# Mutating a minibinder against a glycosyltransferase

The target was a glycosyltransferase from the Bacteroidota/Chlorobiota group.

Target sequence: MKYSIIIPTLNEEKLLPNILSQIRQERLLERFDAELIISDGASTDATLSIARNFTRKIVLHTKPGRQNISEGRNAGARCAEGEILIFLGADIVFSDIIKFFEFIENRFRKSPYLAMTSNVKVFPEEEKFSDRFFHSILNTYFYLLNVFGVGMGRGECQIIRRSVFFDFNGYNETLAAGEDFDLFKRVRKKGKILYARNLCVYESPRRYRKIGYLNVCKLWFVNAFFVIFMKKSLAQEWEQIR

Starting binder sequence: MDENWRDYTIEELAEKLRELNPDLEIEYEKDDEGKYSYEVYEYDPDEGPIAIGFGDDLTEEDLKYAFLRIWRYIRDR

A model of the two together, with the target as the first chain:
Amino acid sequence: MKYSIIIPTLNEEKLLPNILSQIRQERLLERFDAELIISDGASTDATLSIARNFTRKIVLHTKPGRQNISEGRNAGARCAEGEILIFLGADIVFSDIIKFFEFIENRFRKSPYLAMTSNVKVFPEEEKFSDRFFHSILNTYFYLLNVFGVGMGRGECQIIRRSVFFDFNGYNETLAAGEDFDLFKRVRKKGKILYARNLCVYESPRRYRKIGYLNVCKLWFVNAFFVIFMKKSLAQEWEQIR
Amino acid sequence: MDENWRDYTIEELAEKLRELNPDLEIEYEKDDEGKYSYEVYEYDPDEGPIAIGFGDDLTEEDLKYAFLRIWRYIRDR
């Protein structure tokens, strides 16, 4: 098994079929020796019945209370057998999924890179100038963070070697957000991350339409602050325990 | 079962799962602190055992809820 595609889901009946149809129509699993794992966060809509049409590998969130995205991704990864883990959002699509996976196979798999990511853009049919402006700046910034050794990648598409993922203990489950930044930051300290500027995934603009780009930036800044603060708190706890 | 699941024992809930699908493998245990862990697998002729759910550090009620959630999933698919 070369690849494990892991998609965390929660009430995605409207958007999940898009990515799952791309995987099926291109026979991606057979072409690349891959598996598809759905990690469902207790969906109450048609998400699970839709997922069942595409894979039997469905892991359920069974604890009381809401699953965060880190827990969902880690649960899917626990069931994964592929050499390379590919975490995708349930709300994304590719322009050319075969070209994307050929790049992974030819440029990432046989390389010394520990992880890989790409640009993220808004669905072309829904893209406004504000979307193009925001993502152009953000994609360039994330590329530069990887060049300068910080490490960054959007959670809509994160690719990492299975051995590396578990060596770093996966996503930090105490993080409801910023988990994608946290993982790649830890990985970048030990090796390089391939930022494929010639590739992108397309996401829904629904969050940007609901709360606006300014509020999204505020939330990301606050989450980044808590990621830094949690590390300081953990160090204090270790000193006190001693 | 939907309305009175708390009145069943853990083993009774496990048996209700097995009645829905005899291909399920249900394992659970209690640690020294009274906390539960569990794993539920479904056998597939082509893929072998497929994990449906798992958890640890669970109260008794949390484990019953986990089995209920899996039961509803299998019932409704």

All structures and binding changes described here were predicted by computation, and none was measured.

## p.Asp56Gln, p.Tyr65Leu and p.Arg77Gln

The binder's Tyr65, in helix 2, lay against target Thr62, Lys63 and Pro64. In the binder's loops, Asp56 grazed target Lys63 and Arg77 met the like-charged target Arg52. With leucine at 65 and glutamine at both loop positions, predicted binding was far weaker than for the starting design, which remained the reference. The mutant could not be placed reliably. Losing the broad aromatic ring may have mattered, but the mutations were not separated.

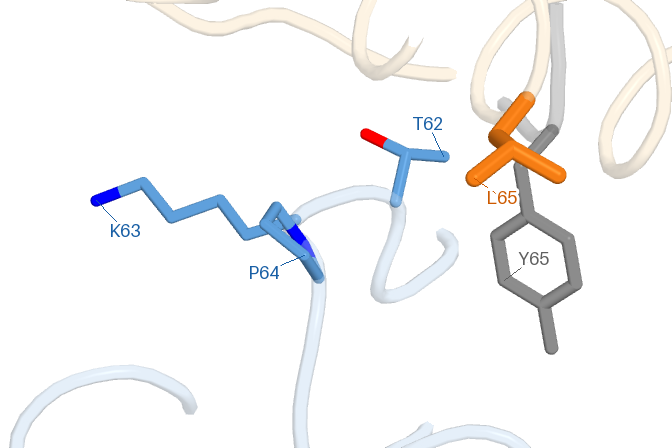
The p.Tyr65Leu site, with the old side chain gray, the new one orange, and target Thr62, Lys63 and Pro64 blue. Only one of the repeated predictions is pictured each time, with dashes for its possible hydrogen bonds; the discussion ignores those that don't recur across predictions.

## p.Phe54Tyr and p.Ala66Val

On binder strand 3, Phe54 nestled against target Val59, Ala75 and Arg78, while Ala66 in binder helix 2 touched target Thr62. The double mutant had much weaker predicted binding and no dependable docking position. Both side chains grew, so either a buried hydroxyl or valine's branching might have crowded the interface.

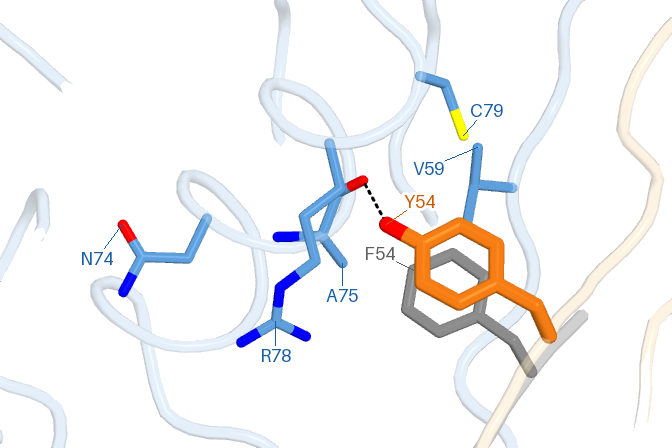
The p.Phe54Tyr mutation among target Val59, Asn74, Ala75, Arg78 and Cys79.

## p.Ile50Gln and p.Ile52Asp

Two isoleucines on binder strand 3 became polar. Ile50 had rested on target Arg56 and Lys57, and Ile52 had both touched target Leu60 and shared a backbone hydrogen bond with it. Predicted binding weakened sharply, and the bound arrangement was uncertain. Removing nonpolar cover where the two chains' strands paired was a plausible cause.

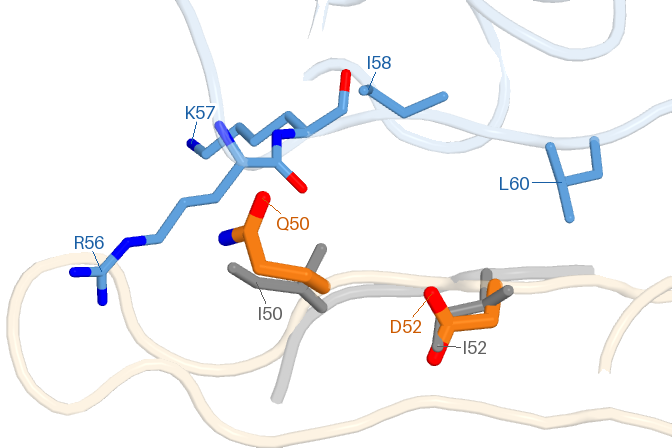
The p.Ile52Asp and p.Ile50Gln mutant laid onto the reference pose, with target Arg56, Lys57, Ile58 and Leu60.

## p.Glu27Lys

This mutation reversed a charge on binder strand 1, where Glu27 had no lasting contact with the target. Binding was predicted to be far weaker, and no trustworthy complex emerged. Direct contacts did not explain the result.

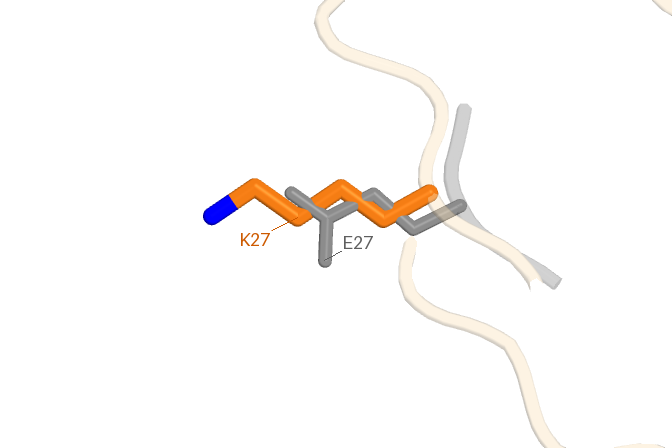
The p.Glu27Lys site, with no target residue near enough to draw.

## p.Tyr28Phe and p.Tyr38Phe

Two binder tyrosines shed their hydroxyls. Tyr38, on strand 2, had hydrogen-bonded to target Thr62, whereas Tyr28, on strand 1, had no regular target partner. Predicted binding was stronger, and this mutant became the reference.

Phe38 now leaned on target Thr62, and Phe28 stayed out of contact. Binder Asp44 stopped packing against target Arg56 but kept their salt bridge. Threonine offers a methyl group as well as a hydroxyl, so a nonpolar ring may have suited it, although neither mutation could be credited alone.

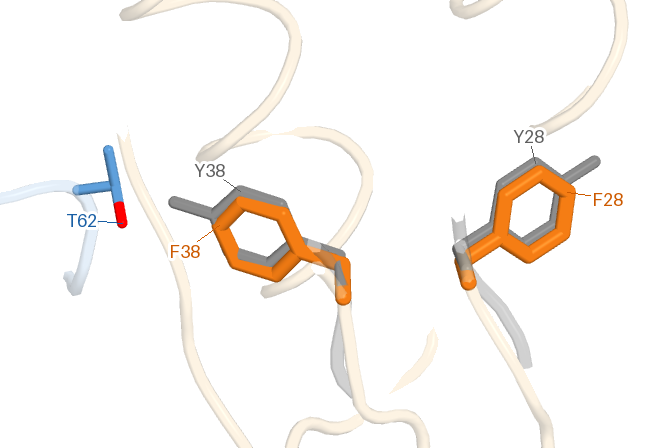
The p.Tyr38Phe and p.Tyr28Phe mutations, shown with target Thr62.

## p.Tyr65Asp and p.Tyr73Trp

Along binder helix 2, Tyr65 covered target Thr62, Lys63 and Pro64, and Tyr73 met target Leu48 and Leu60. Replacing both gave weaker predicted binding.

Trp73 kept both leucine contacts and also reached target Arg52 and Ile58. Backbone hydrogen bonds appeared from binder Phe54 to target Thr62 and from binder Asp76 to target Arg52. Asp65, however, lost touch with the target, which perhaps outweighed those gains.

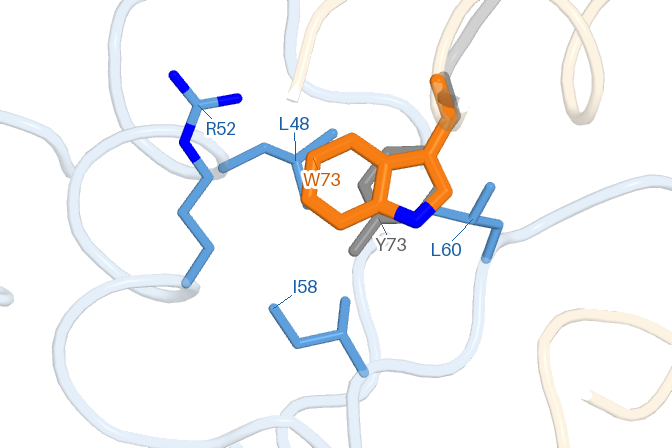
The p.Tyr73Trp mutation beside target Leu48, Arg52, Ile58 and Leu60.

## p.Ala51Pro

Ala51, on binder strand 3, only brushed target Ile58, Val59 and Cys79. Proline here made predicted binding much weaker, even though its ring settled against target Cys79. Proline restricts the backbone and lacks an amide hydrogen, so it probably disturbed the strand.

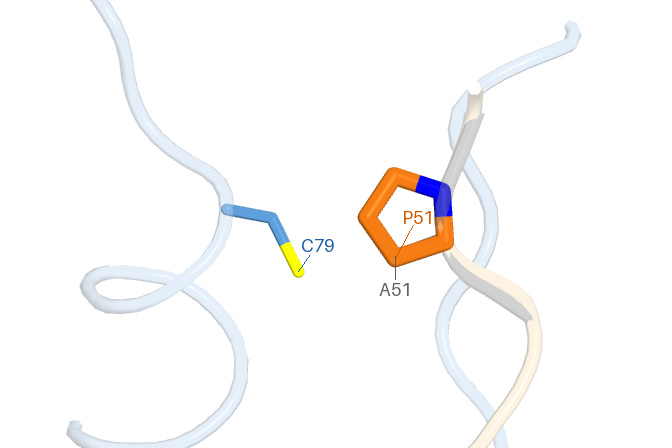
The p.Ala51Pro mutation next to target Cys79.

## p.Glu42Ala and p.Asp44Gln

Two acids on binder strand 2 were neutralized. Glu42 had skimmed target Arg56, and Asp44 had formed a salt bridge with it. The outcome was far weaker predicted binding.

Gln44 touched and hydrogen-bonded to target Arg56, while Ala42 made no persistent contact. Binder Asp76 gained a backbone hydrogen bond to target Arg52, but binder Glu47 lost its salt bridge to target Lys57. This basic patch seemed to prefer negative charge over neutral hydrogen bonding.

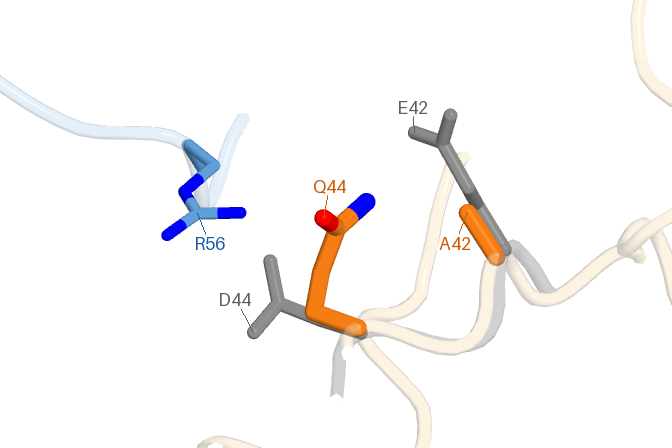
The p.Asp44Gln and p.Glu42Ala mutations near target Arg56.

## p.Ala66His

In binder helix 2, the small Ala66 sat directly against target Thr62. With histidine, predicted binding became far weaker and the binder's placement was unresolved. Together with the earlier valine-containing mutant, this suggested little room beyond a methyl group.

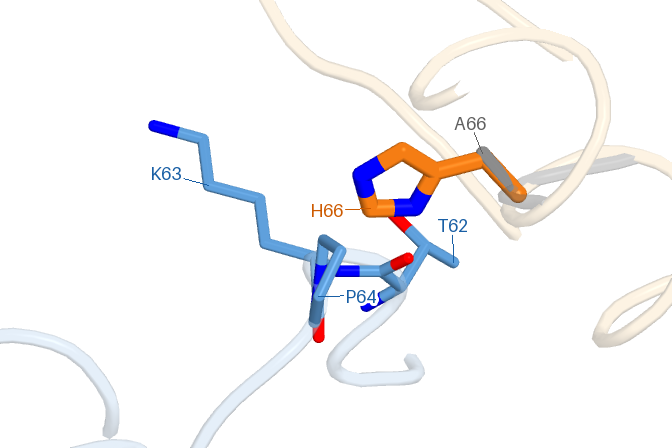
The p.Ala66His mutant superimposed on the reference pose, with target Thr62, Lys63 and Pro64.

## p.Glu39Lys and p.Asp56Gln

Glu39, on binder strand 2, formed a salt bridge with target Arg78, while the binder's loop residue Asp56 had no stable contact in this reference. Predicted binding was weaker for the pair. Neither new side chain engaged the target. Turning an attraction to Arg78 into a like-charge pairing was the likelier cause, though it was not tested alone.

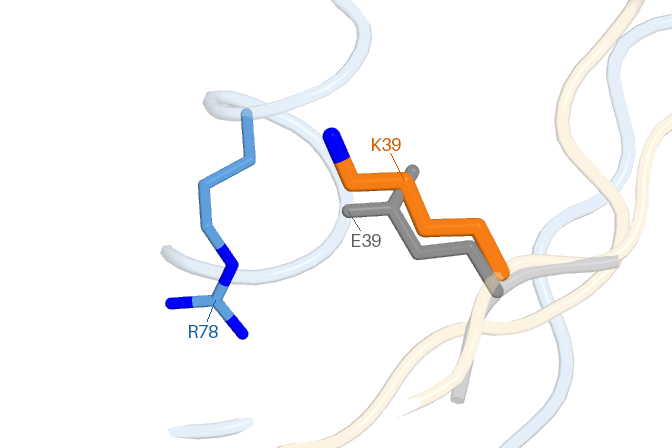
The p.Glu39Lys mutation and target Arg78.

## p.Gly53Trp

Gly53, on binder strand 3, lay just within reach of target Leu60. Tryptophan left predicted binding much weaker, with no convincing bound structure. The large indole probably could not fit between the chains.

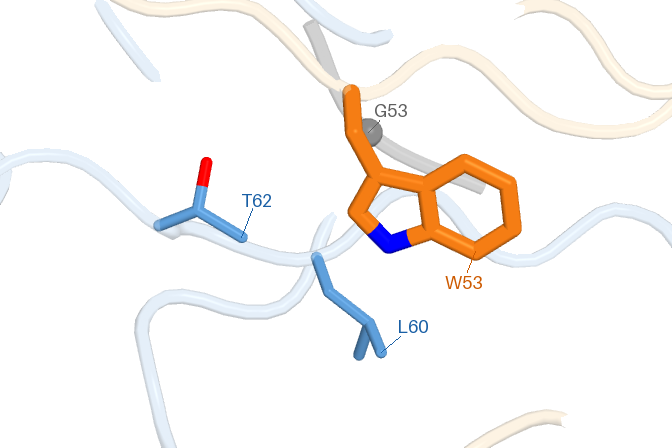
The p.Gly53Trp mutation with target Leu60 and Thr62.

## p.Ala51Ile, p.Asp56Glu and p.Ile70Leu

The binder's strand residue Ala51 lightly touched target Ile58, Val59 and Cys79, its loop residue Asp56 had no steady partner, and its helix 2 residue Ile70 pressed on target Thr62. Far weaker binding was predicted for the triple mutant, whose position on the target was unclear. Extra bulk at 51 or altered branching at 70 could have spoiled the fit.

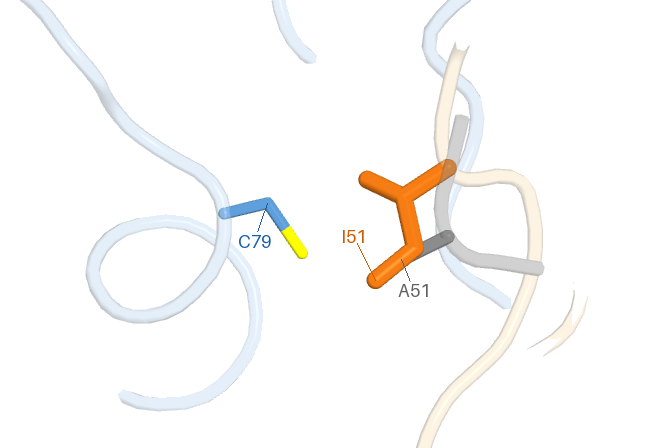
The p.Ala51Ile mutation beside target Cys79.

## p.Gly53Ala

This mutation added a methyl group to binder Gly53, the strand 3 residue that grazed target Leu60. Predicted binding was stronger, and Ala53 joined Phe28 and Phe38 in the reference.

Alanine made light contact with both target Leu60 and Thr62. It may have filled a gap too small for tryptophan, or steadied the strand by being less flexible than glycine.

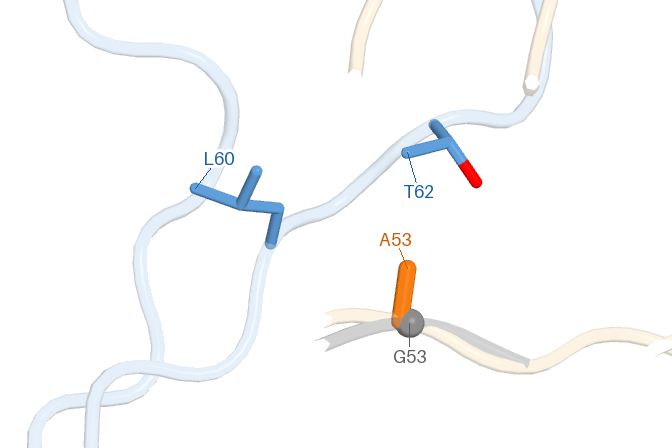
The p.Gly53Ala mutation with target Leu60 and Thr62.

## p.Trp71Tyr

Trp71, in binder helix 2, had no sustained contact with the target. Predicted binding was essentially unchanged, and the reference kept tryptophan. Tyr71 also stayed clear of the target, consistent with an aromatic swap outside the interface.

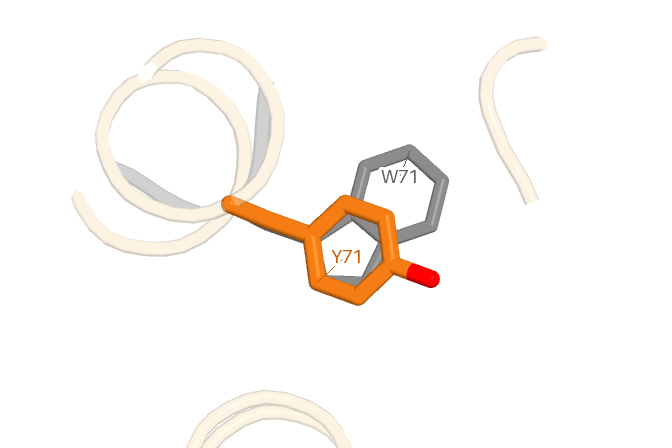
The p.Trp71Tyr site, with no target residue close enough to show.

## p.Phe54Thr

The ring of binder Phe54 extended from strand 3 onto target Val59, Ala75 and Arg78. Threonine made predicted binding far weaker. It merely brushed target Thr62, and binder Glu39 lost its salt bridge with target Arg78. The ring likely supplied nonpolar packing and also helped position that arginine.

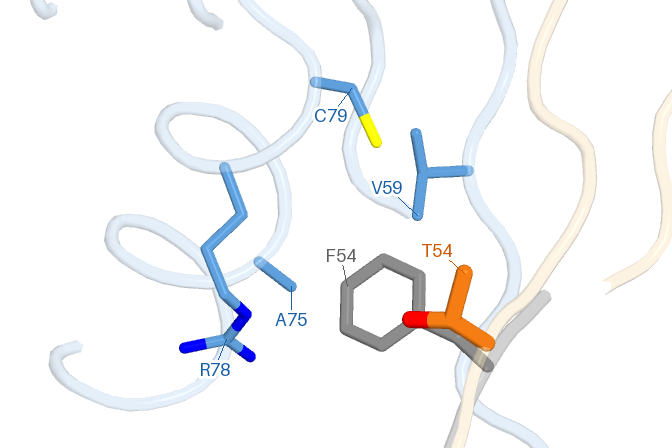
The p.Phe54Thr mutation with target Val59, Ala75, Arg78 and Cys79.

## p.Glu25Asp, p.Pro49Asp and p.Gly55Ala

None of these binder residues, Glu25 on strand 1 or Pro49 and Gly55 on strand 3, consistently touched the target. Together the mutations gave stronger predicted binding, and all three entered the reference.

Both new aspartates remained out of contact, while Ala55 grazed target Thr62 and Lys63. Binder Asp56 gained a salt bridge to target Lys63. Packing was lost between binder Ile52 and target Leu60, and between binder Tyr65 and target Lys63 and Pro64. A subtle adjustment of strand 3 may have favored the new charge pair, but the individual contributions were unknown.

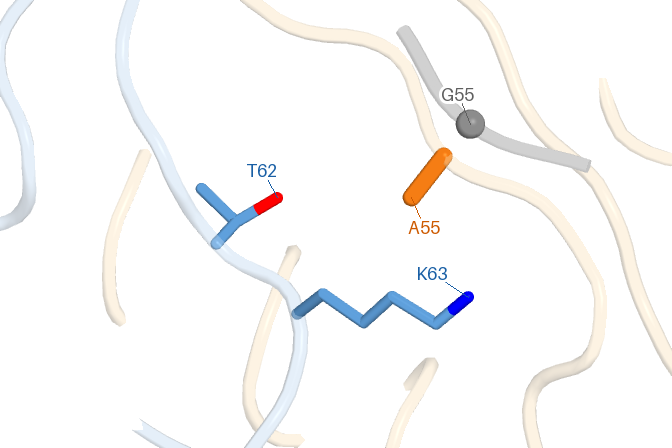
The p.Gly55Ala mutation near target Thr62 and Lys63.

## p.Phe54Met and p.Asp56Tyr

Binder Phe54 now contacted target Val59, Ala75, Arg78 and Cys79. In the following loop, binder Asp56 held target Lys63 through a salt bridge and a backbone hydrogen bond. Predicted binding was much weaker once both were replaced.

Met54 scarcely reached target Cys79, and Tyr56 found no stable partner. Binder Tyr65 returned to target Lys63 and Pro64, but binder Glu39 lost its bridge to target Arg78. Losing the flat ring and losing the charge could each have contributed.

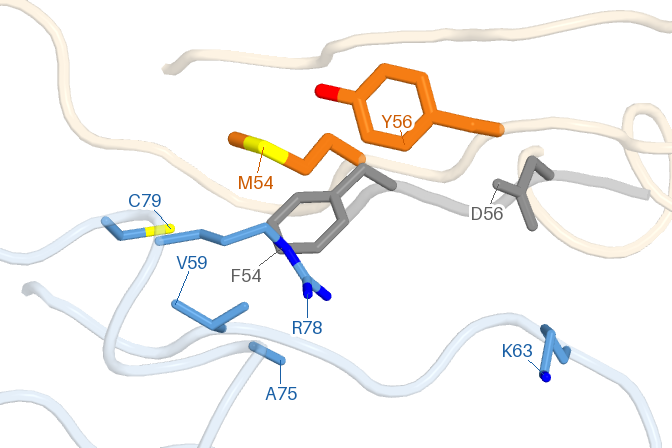
The p.Phe54Met and p.Asp56Tyr mutations with target Val59, Lys63, Ala75, Arg78 and Cys79.

## The final design and what the predictions favored

The best design carried p.Glu25Asp, p.Tyr28Phe, p.Tyr38Phe, p.Pro49Asp, p.Gly53Ala and p.Gly55Ala. Its predicted binding was far stronger than the starting design's, and its interface was modelled with confidence.

Final binder sequence: MDENWRDYTIEELAEKLRELNPDLDIEFEKDDEGKYSFEVYEYDPDEGDIAIAFADDLTEEDLKYAFLRIWRYIRDR

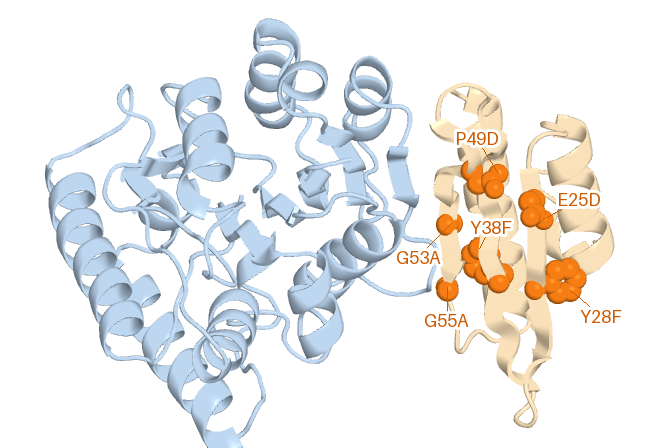
The final complex, with the target pale blue, the binder pale orange, and side chains that differ from the start as orange spheres.

The predictions favored a binder strand paired through the backbone of Ile52 to target Leu60, with nonpolar side chains at 50 and 52. They also favored phenylalanine at 54, against target Val59, Ala75, Arg78 and Cys79. Around this core, binder acids Glu39, Asp44, Glu47 and Asp56 matched target Arg78, Arg56, Lys57 and Lys63, respectively. From binder helix 2, Ala66 and Ile70 covered target Thr62, Arg69 hydrogen-bonded to the backbone of target His61, and Tyr73 lay across target Leu48, Arg52 and Leu60.

Where the chains came close, at binder positions 51, 53 and 66, alanine was the preferred residue among those tried. The predictions argued against bulk at those sites, proline at 51, replacing Phe54, and neutralizing or reversing the acids facing the target's basic residues. They also disfavored lysine at binder position 27, even though the original glutamate made no steady contact.